# Shaping a nanobody against an AsnC/Lrp ligand binding domain

An exposed β-sheet poses a twofold chemical problem: its nonpolar side chains need covering, while the backbone along its edge needs precisely placed hydrogen-bond partners. The sheet here belongs to the ligand binding domain of an archaeal AsnC/Lrp transcription regulator, and the binder is a 125-residue nanobody.

Target sequence: MPLAFLLLNVKPGKEEDVLKALAEIKEVKEAHRVYGVYDTLVKVQADTMENLKSILNNRVKRIENITSVVSLIVTSG

Starting nanobody: QVQLVESGGGLVQAGGSLRLSCAASGRTSSIYLMGWFRQAPGKEREFVAAISRRDGLTYYADSVKGRFTISRDNAKNTVYLQMNSLKPEDTAVYYCAAYAVPDEPVYDAIATAYWGQGTQVTVSS

In silico complex, binder last:
Amino acid sequence: MPLAFLLLNVKPGKEEDVLKALAEIKEVKEAHRVYGVYDTLVKVQADTMENLKSILNNRVKRIENITSVVSLIVTSG
Amino acid sequence: QVQLVESGGGLVQAGGSLRLSCAASGRTSSIYLMGWFRQAPGKEREFVAAISRRDGLTYYADSVKGRFTISRDNAKNTVYLQMNSLKPEDTAVYYCAAYAVPDEPVYDAIATAYWGQGTQVTVSS
Repeated sequence: MPLAFLLLNVKPGKEEDVLKALAEIKEVKEAHRVYGVYDTLVKVQADTMENLKSILNNRVKRIENITSVVSLIVTSG
Repeated sequence: QVQLVESGGGLVQAGGSLRLSCAASGRTSSIYLMGWFRQAPGKEREFVAAISRRDGLTYYADSVKGRFTISRDNAKNTVYLQMNSLKPEDTAVYYCAAYAVPDEPVYDAIATAYWGQGTQVTVSS
């Protein structure tokens, strides 16, 4: 199944809101608070690459209070 | 800017074990995630395992869970793939990958992927 990891930054004080919004997306499999330049690591997995890109662009990136998104696109052939 | 060198491939009988290594060099400070992909003849390259360098979080393809273990040595900028209970279907060229991320936040970017040259793993029945 196609796979991506996302590194996010979230507006201070809104981290729980973003995690709740992520949890409503079926294709979001894991989300973890991390330290460093980015504060959240998200694993997204979908049935097709088209669906993966749609989830990233139309669901995840539309969540309010996300200030950065870096996509690590991992193809699973 | 980042070079990856794989080692540890070879020929092994089914049920056997191999340990792959991937050493990163160059501008490695931006690498967030390292992992392994494999490609069998006539197939697309597929994900095997990954590990985050900072937090040590690990990820596995379903086909290798319980048999393969990814680990890291951050001081050497090296990741390892311990492959146990090998099957003929594990036969492939195994590629190391590293994903570099911007060192300051940007709203929307795609991480740069670096690839090694690959190491052949052949599992005979």

All structures and binding outcomes here come from computation, not experiment. Numbering is sequential along each chain and follows no antibody scheme.

At the start, CDR1 and CDR2 cover the sheet around target Phe5, Leu7 and Leu41, while CDR3 pairs with the backbone of target Val69 and Ser71. Each variant is built on the current lead, the best design so far, and its changes carry forward only if it takes that place.

## The CDR3 loop and the CDR2 patch

Pro102Leu replaces a CDR3 proline that rests on target Val70 and hydrogen-bonds through its backbone to target Tyr38. The predicted verdict is greatly reduced binding. No reliable bound arrangement emerges, perhaps because this version of the loop depends on proline's rigidity.

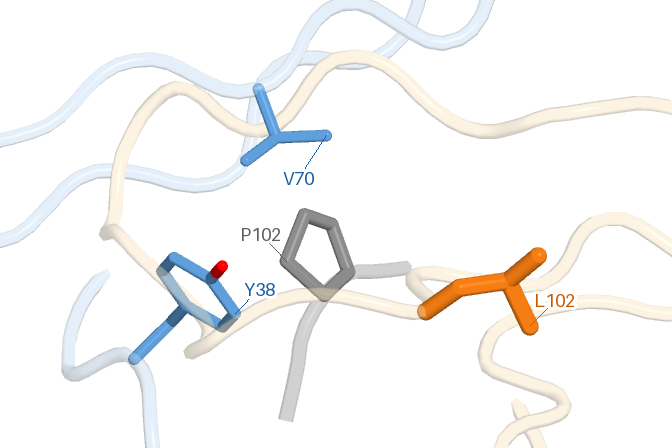
Pro102Leu, laid onto the earlier pose near target Tyr38 and Val70, with the old side chain gray, the new one orange and target residues blue. These views use one predicted model apiece and draw its polar contacts as dashes; the description keeps to bonds found in a majority of the models.

Ser52Ile + Asp55Val alters CDR2, where Ser52 has no lasting partner and Asp55 lies against target Val34. Binding rises, per the model, and this variant becomes the current lead. Ile52 reaches target Leu41, and Val55 stays on Val34. Nonpolar side chains probably suit this greasy patch, though neither change can be credited alone.

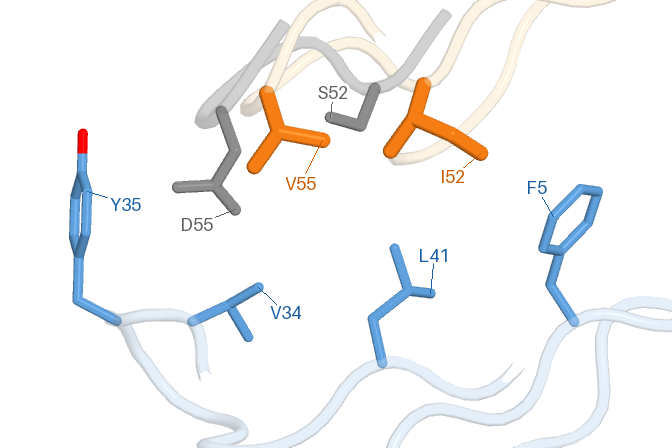
Ser52Ile + Asp55Val beside target Phe5, Val34, Tyr35 and Leu41.

Tyr107Phe removes a hydroxyl from a CDR3 residue that hydrogen-bonds to the backbone of target Lys61 and pairs its own backbone with target Val69. The predicted affinity roughly equals that of the current lead, which stays. Phe107 retains the backbone pairing, suggesting that the hydroxyl adds little.

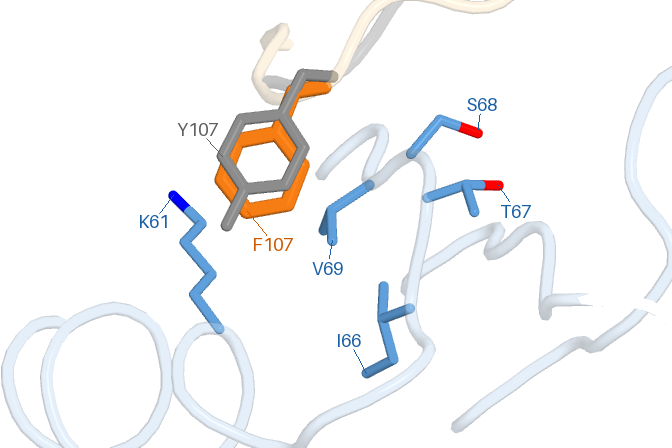
Tyr107Phe with target Lys61 and Ile66 through Val69.

Tyr107Phe + Ala109Ser combines that change with one at Ala109, whose backbone pairs with target Val69 and Ser71. The modelled hold on the target is essentially unchanged, and neither change is kept. Both residues preserve their backbone bonds, and Phe107 touches target Thr67. The pairing seems to tolerate such modest substitutions.

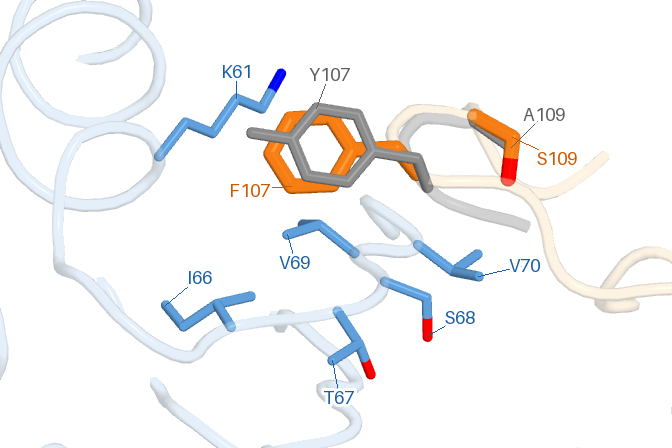
Tyr107Phe + Ala109Ser with target Lys61 and Ile66 through Val70.

Pro102Leu + Tyr107Phe + Asp108Trp reworks CDR3. In the current lead, Pro102 touches target Val70, Tyr107 bonds to target Lys61 and Val69, and Asp108 forms a salt bridge with that lysine. The computed verdict is improved binding, and all three changes carry forward.

Trp108 spreads across target Leu56, Val60, Lys61, Val69 and Ser71, hydrogen-bonding to the serine. Phe107 lies along target Ile66, Thr67 and Ser68, while Leu102 has no consistent contact. Burying an indole between helix and strand plausibly outweighs the lost salt bridge and any cost of Leu102, but this variant cannot separate the contributions.

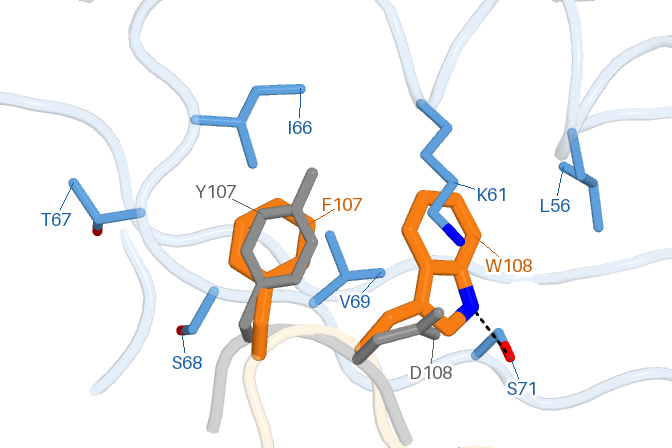
Asp108Trp and Tyr107Phe among target Leu56, Lys61, Ile66 through Val69, and Ser71.

Ala109Phe puts a ring on the binder residue whose backbone pairs with target Val69 and Ser71. Modelled binding drops sharply. The backbone bonds all persist, so the contacts do not explain the loss, although a bulky side chain may strain the paired segment.

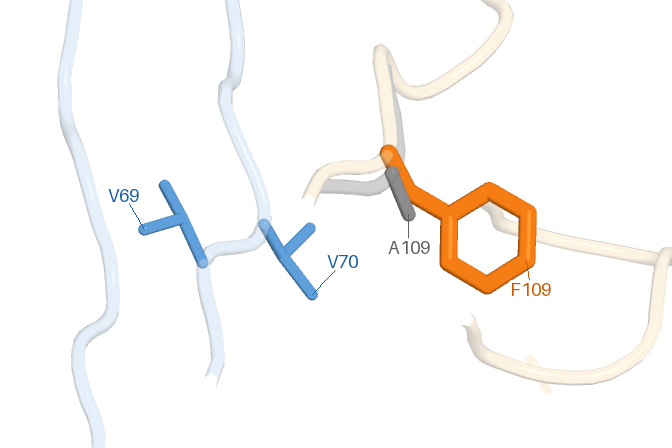
Ala109Phe next to target Val69 and Val70.

## The sheet face and its edge

Leu33Lys introduces a charge in CDR1, where the leucine sits on target Phe5 and Leu72. The predicted affinity trails that of the current lead by a wide margin. The nanobody finds no dependable placement, probably because burying a lysine against these nonpolar residues is costly.

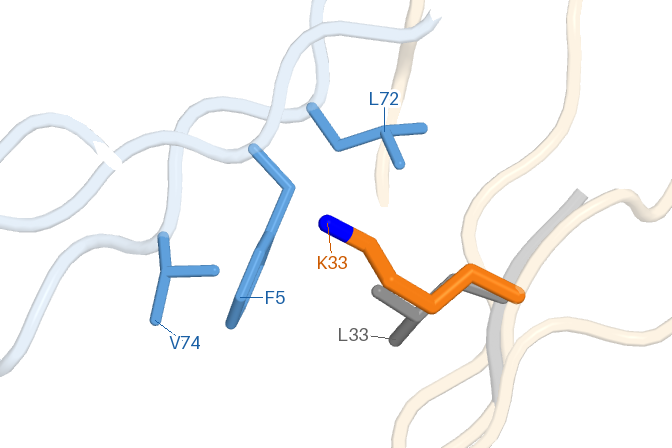
Leu33Lys, laid onto the earlier pose, with target Phe5, Leu72 and Val74.

Ile110Glu introduces a charge in CDR3, where the isoleucine only grazes target Ser71. The binder's predicted hold tightens, and Glu110 joins the current lead. It lies against target Ile73, and elsewhere binder Arg54 gains contact with target Tyr38. No salt bridge appears, so the benefit may come partly from removing a poorly buried hydrophobic group.

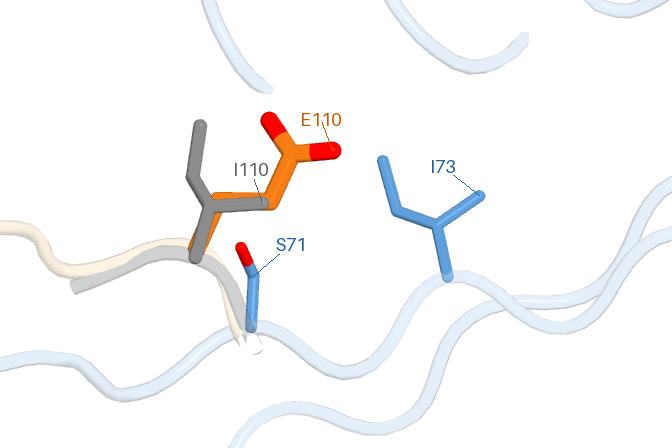
Ile110Glu beside target Ser71 and Ile73.

Leu33Ile moves a branch point in the binder side chain covering target Phe5 and Leu72. The model's verdict is much weaker binding. Ile33 touches the same pair, but other contacts go, including binder Tyr32 with target Leu72 and binder Ile52 with target Leu7. Shape appears to matter here as well as hydrophobicity.

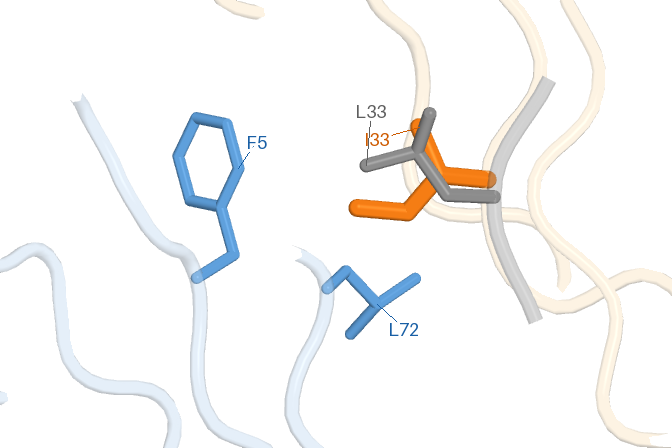
Leu33Ile against target Phe5 and Leu72.

Tyr59Leu replaces a CDR2 ring that contacts target Phe5, Leu41 and Lys43 and hydrogen-bonds to target Glu30. Binding falls steeply, per the model. Leu59 keeps only the Phe5 contact. Tyrosine likely fits because its ring covers nonpolar surface while its hydroxyl meets the charged border.

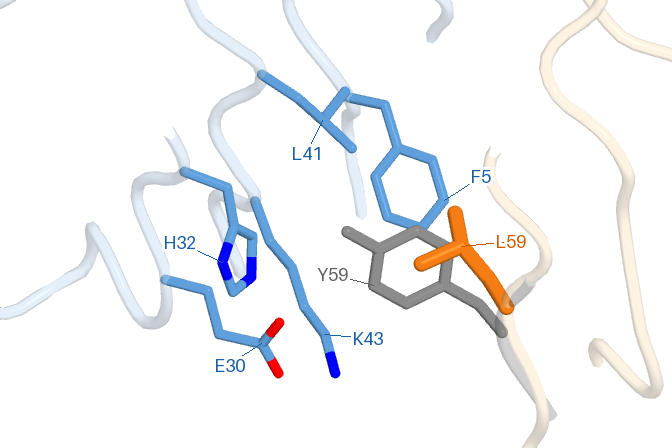
Tyr59Leu with target Phe5, Glu30, His32, Leu41 and Lys43.

Tyr99Val shrinks a CDR3 residue that leans on target Val74. The expected affinity falls far short of the current lead's. No trustworthy complex is predicted, so the cause is uncertain, but the ring may brace CDR3 as well as cover the valine.

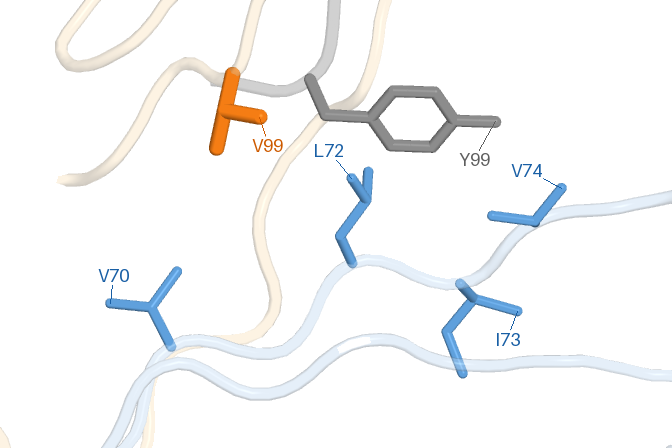
Tyr99Val near target Val70, Leu72, Ile73 and Val74.

Trp108Asp restores the binder's original aspartate where tryptophan spans target Leu56, Val60, Lys61, Val69 and Ser71. The computed hold loosens, so Trp108 stays. Aspartate recovers the Lys61 salt bridge but gives up the other contacts. This isolated reversal suggests that filling the site, with a hydrogen bond to Ser71, is worth more than pairing charges.

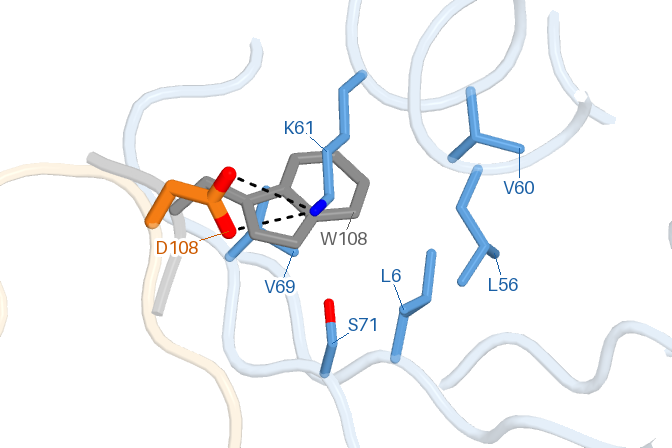
Trp108Asp among target Leu6, Leu56, Val60, Lys61, Val69 and Ser71.

## The CDR2 rim and the paired strand

Arg54Val + Leu57Met + Glu110Pro alters two binder loops. Arg54 touches target Val37 and Tyr38, Leu57 touches target Leu41, and Glu110 touches target Ile73. The predicted verdict is about the same binding, so the current lead stands. Val54 meets target Leu7, Met57 adds target His32, and Pro110 just brushes target Ser71. These positions may be permissive, or gains and losses may cancel.

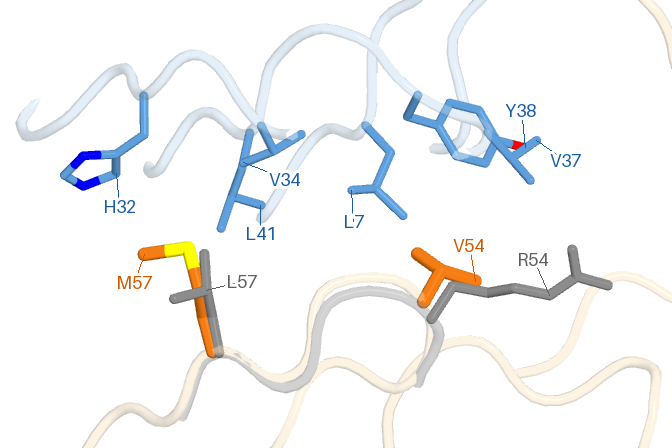
Arg54Val and Leu57Met with target Leu7, His32, Val34, Val37, Tyr38 and Leu41.

Ala111Leu enlarges a CDR3 residue whose backbone pairs with target Ser71. Predicted binding drops heavily. The model settles on no convincing complex, possibly because leucine has no room where the two backbones must approach.

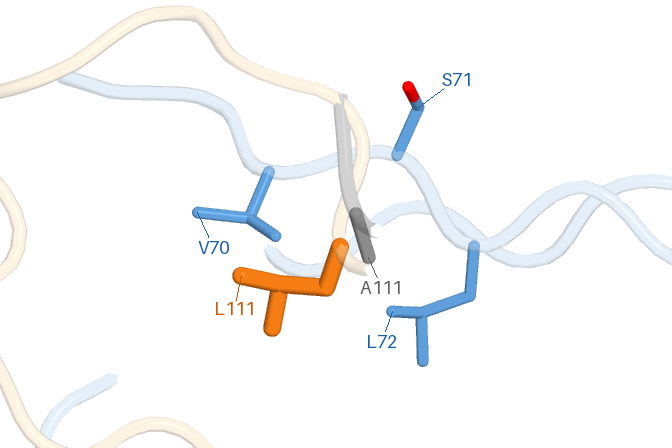
Ala111Leu beside target Val70, Ser71 and Leu72.

Ile52Val + Leu57Phe redistributes bulk in CDR2, where Ile52 now touches target Leu7 and Leu57 touches target Leu41. The computed affinity about matches that of the current lead, and the pair is not adopted. Val52 adds target Tyr38 and Leu41, and Phe57 adds target His32. Other contacts disappear, including binder Phe47 with target Val74, so the repacking looks like an even trade.

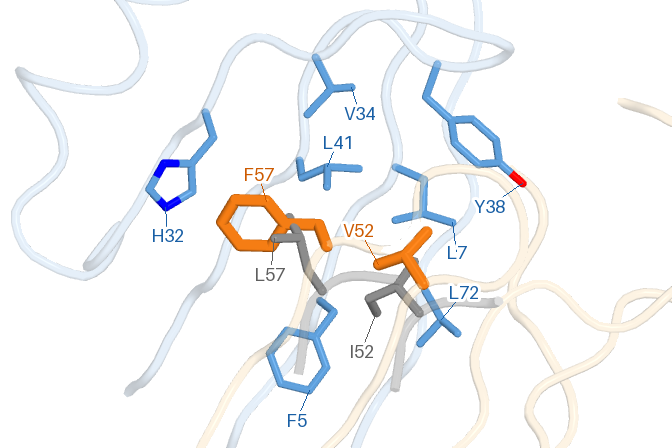
Ile52Val + Leu57Phe over target Phe5, Leu7, His32, Tyr38 and Leu41.

Arg54Ser + Ala109Ser + Glu110Ser replaces the binder's arginine on target Val37 and Tyr38, its alanine paired with target Val69 and Ser71, and its glutamate on target Ile73. The modelled hold stays about the same, and the current lead remains. Ser54 loses steady contact, Ser109 keeps the pairing, and Ser110 hydrogen-bonds to target Ser71. Small opposing effects could be hidden here.

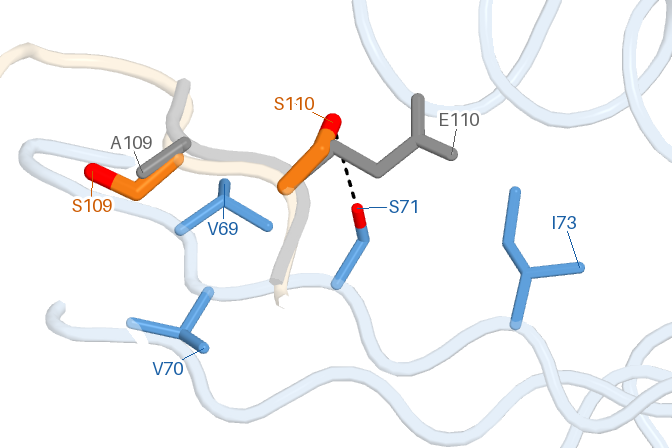
Ala109Ser and Glu110Ser along target Val69, Val70, Ser71 and Ile73.

Ala109Ser alone adds a hydroxyl to the binder residue paired with target Val69 and Ser71. The verdict is improved predicted binding, and Ser109 enters the current lead. Its backbone bonds are the same as alanine's, so the contacts leave the gain unexplained. The earlier combinations containing it show no gain, which suggests that the benefit depends on context.

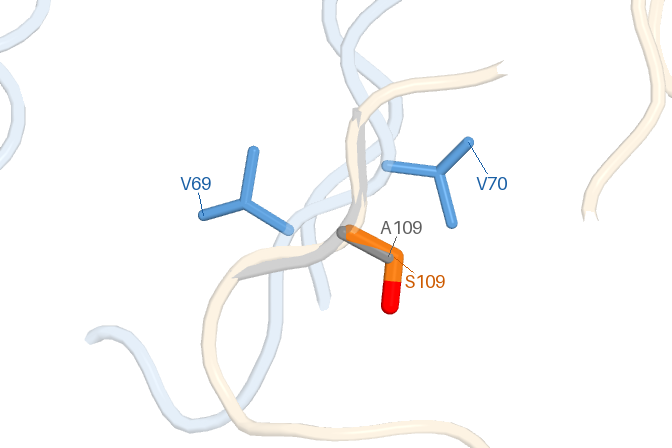
Ala109Ser next to target Val69 and Val70.

Tyr32Phe + Arg54Leu + Ala111Leu involves all three CDRs. Tyr32 contacts target Leu7, Tyr38, Val70 and Leu72, with a hydrogen bond to Tyr38, while Arg54 touches target Val37 and Ala111 pairs with target Ser71. Binding plunges, per the model. No reliable placement is found. Leu111 is the likeliest cause, given its effect alone, but the other changes may contribute.

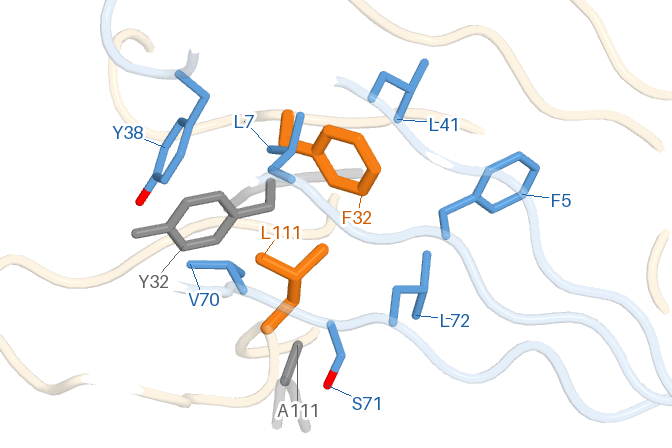
Tyr32Phe and Ala111Leu with target Leu7, Tyr38 and Val70 through Leu72.

Leu57Ser puts a small polar group where the CDR2 leucine rests on target Leu41. The predicted affinity lags far behind that of the current lead. Ser57 makes no lasting contact, and the nanobody shifts on the target. Since methionine and phenylalanine are tolerated in combinations, this position probably needs nonpolar bulk more than one exact shape.

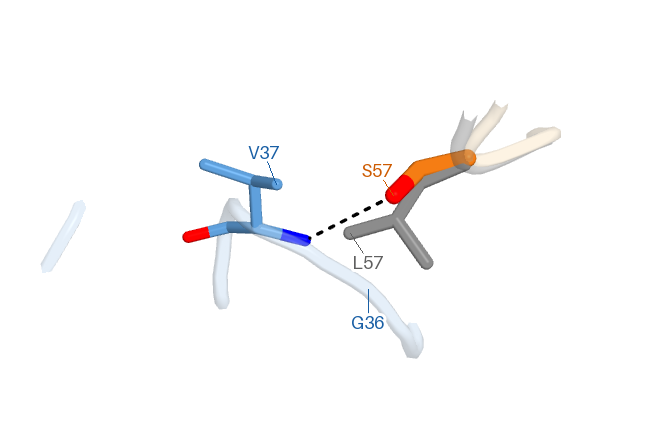
Leu57Ser, with the old binder laid onto the new pose, near target Gly36 and Val37.

## The interface as a whole

The best design carries Ser52Ile + Asp55Val + Pro102Leu + Tyr107Phe + Asp108Trp + Ala109Ser + Ile110Glu. It is predicted to bind far better than the starting nanobody, and its interface is modelled with confidence.

Final nanobody: QVQLVESGGGLVQAGGSLRLSCAASGRTSSIYLMGWFRQAPGKEREFVAAIIRRVGLTYYADSVKGRFTISRDNAKNTVYLQMNSLKPEDTAVYYCAAYAVLDEPVFWSEATAYWGQGTQVTVSS

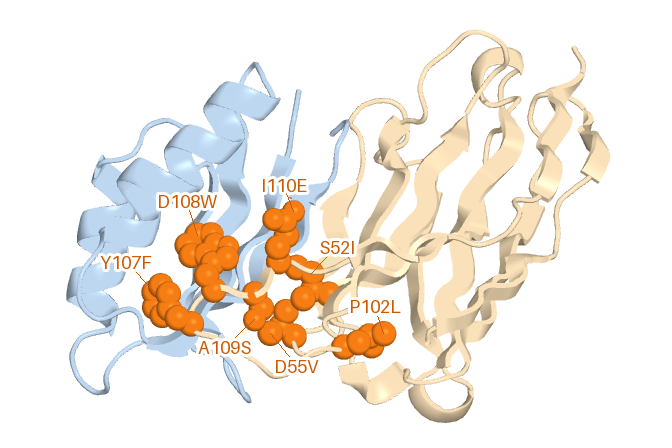
The final complex, with the target pale blue, the binder pale orange and side chains that differ from the start as orange spheres.

At the sheet's edge, the predictions favor a CDR3 that pairs with the backbone of target Val69 and Ser71 through binder positions 107, 109 and 111. They prefer small side chains at the latter two, serine at 109 and alanine at 111, and tryptophan over aspartate at 108 to reach target Leu56 and Val60.

On the face, they favor nonpolar cover for target Phe5, Leu7, Val34, Leu41, Leu72 and Val74. In the binder, that means leucine at 33, tyrosines at 59 and 99, and hydrophobic residues at 52, 55 and 57. Binder Tyr32 also makes broad contact, though it is never changed alone. Binder positions 54 and 110 appear more forgiving, with glutamate preferred to isoleucine at 110.

The changes to avoid in the binder, by these predictions, are charge or β-branching at 33, smaller aliphatic residues at 59 or 99, a small polar residue at 57, and bulk at 109 or 111. Replacing Pro102 with leucine is also disfavored in the starting loop, and is tolerated here only alongside other changes.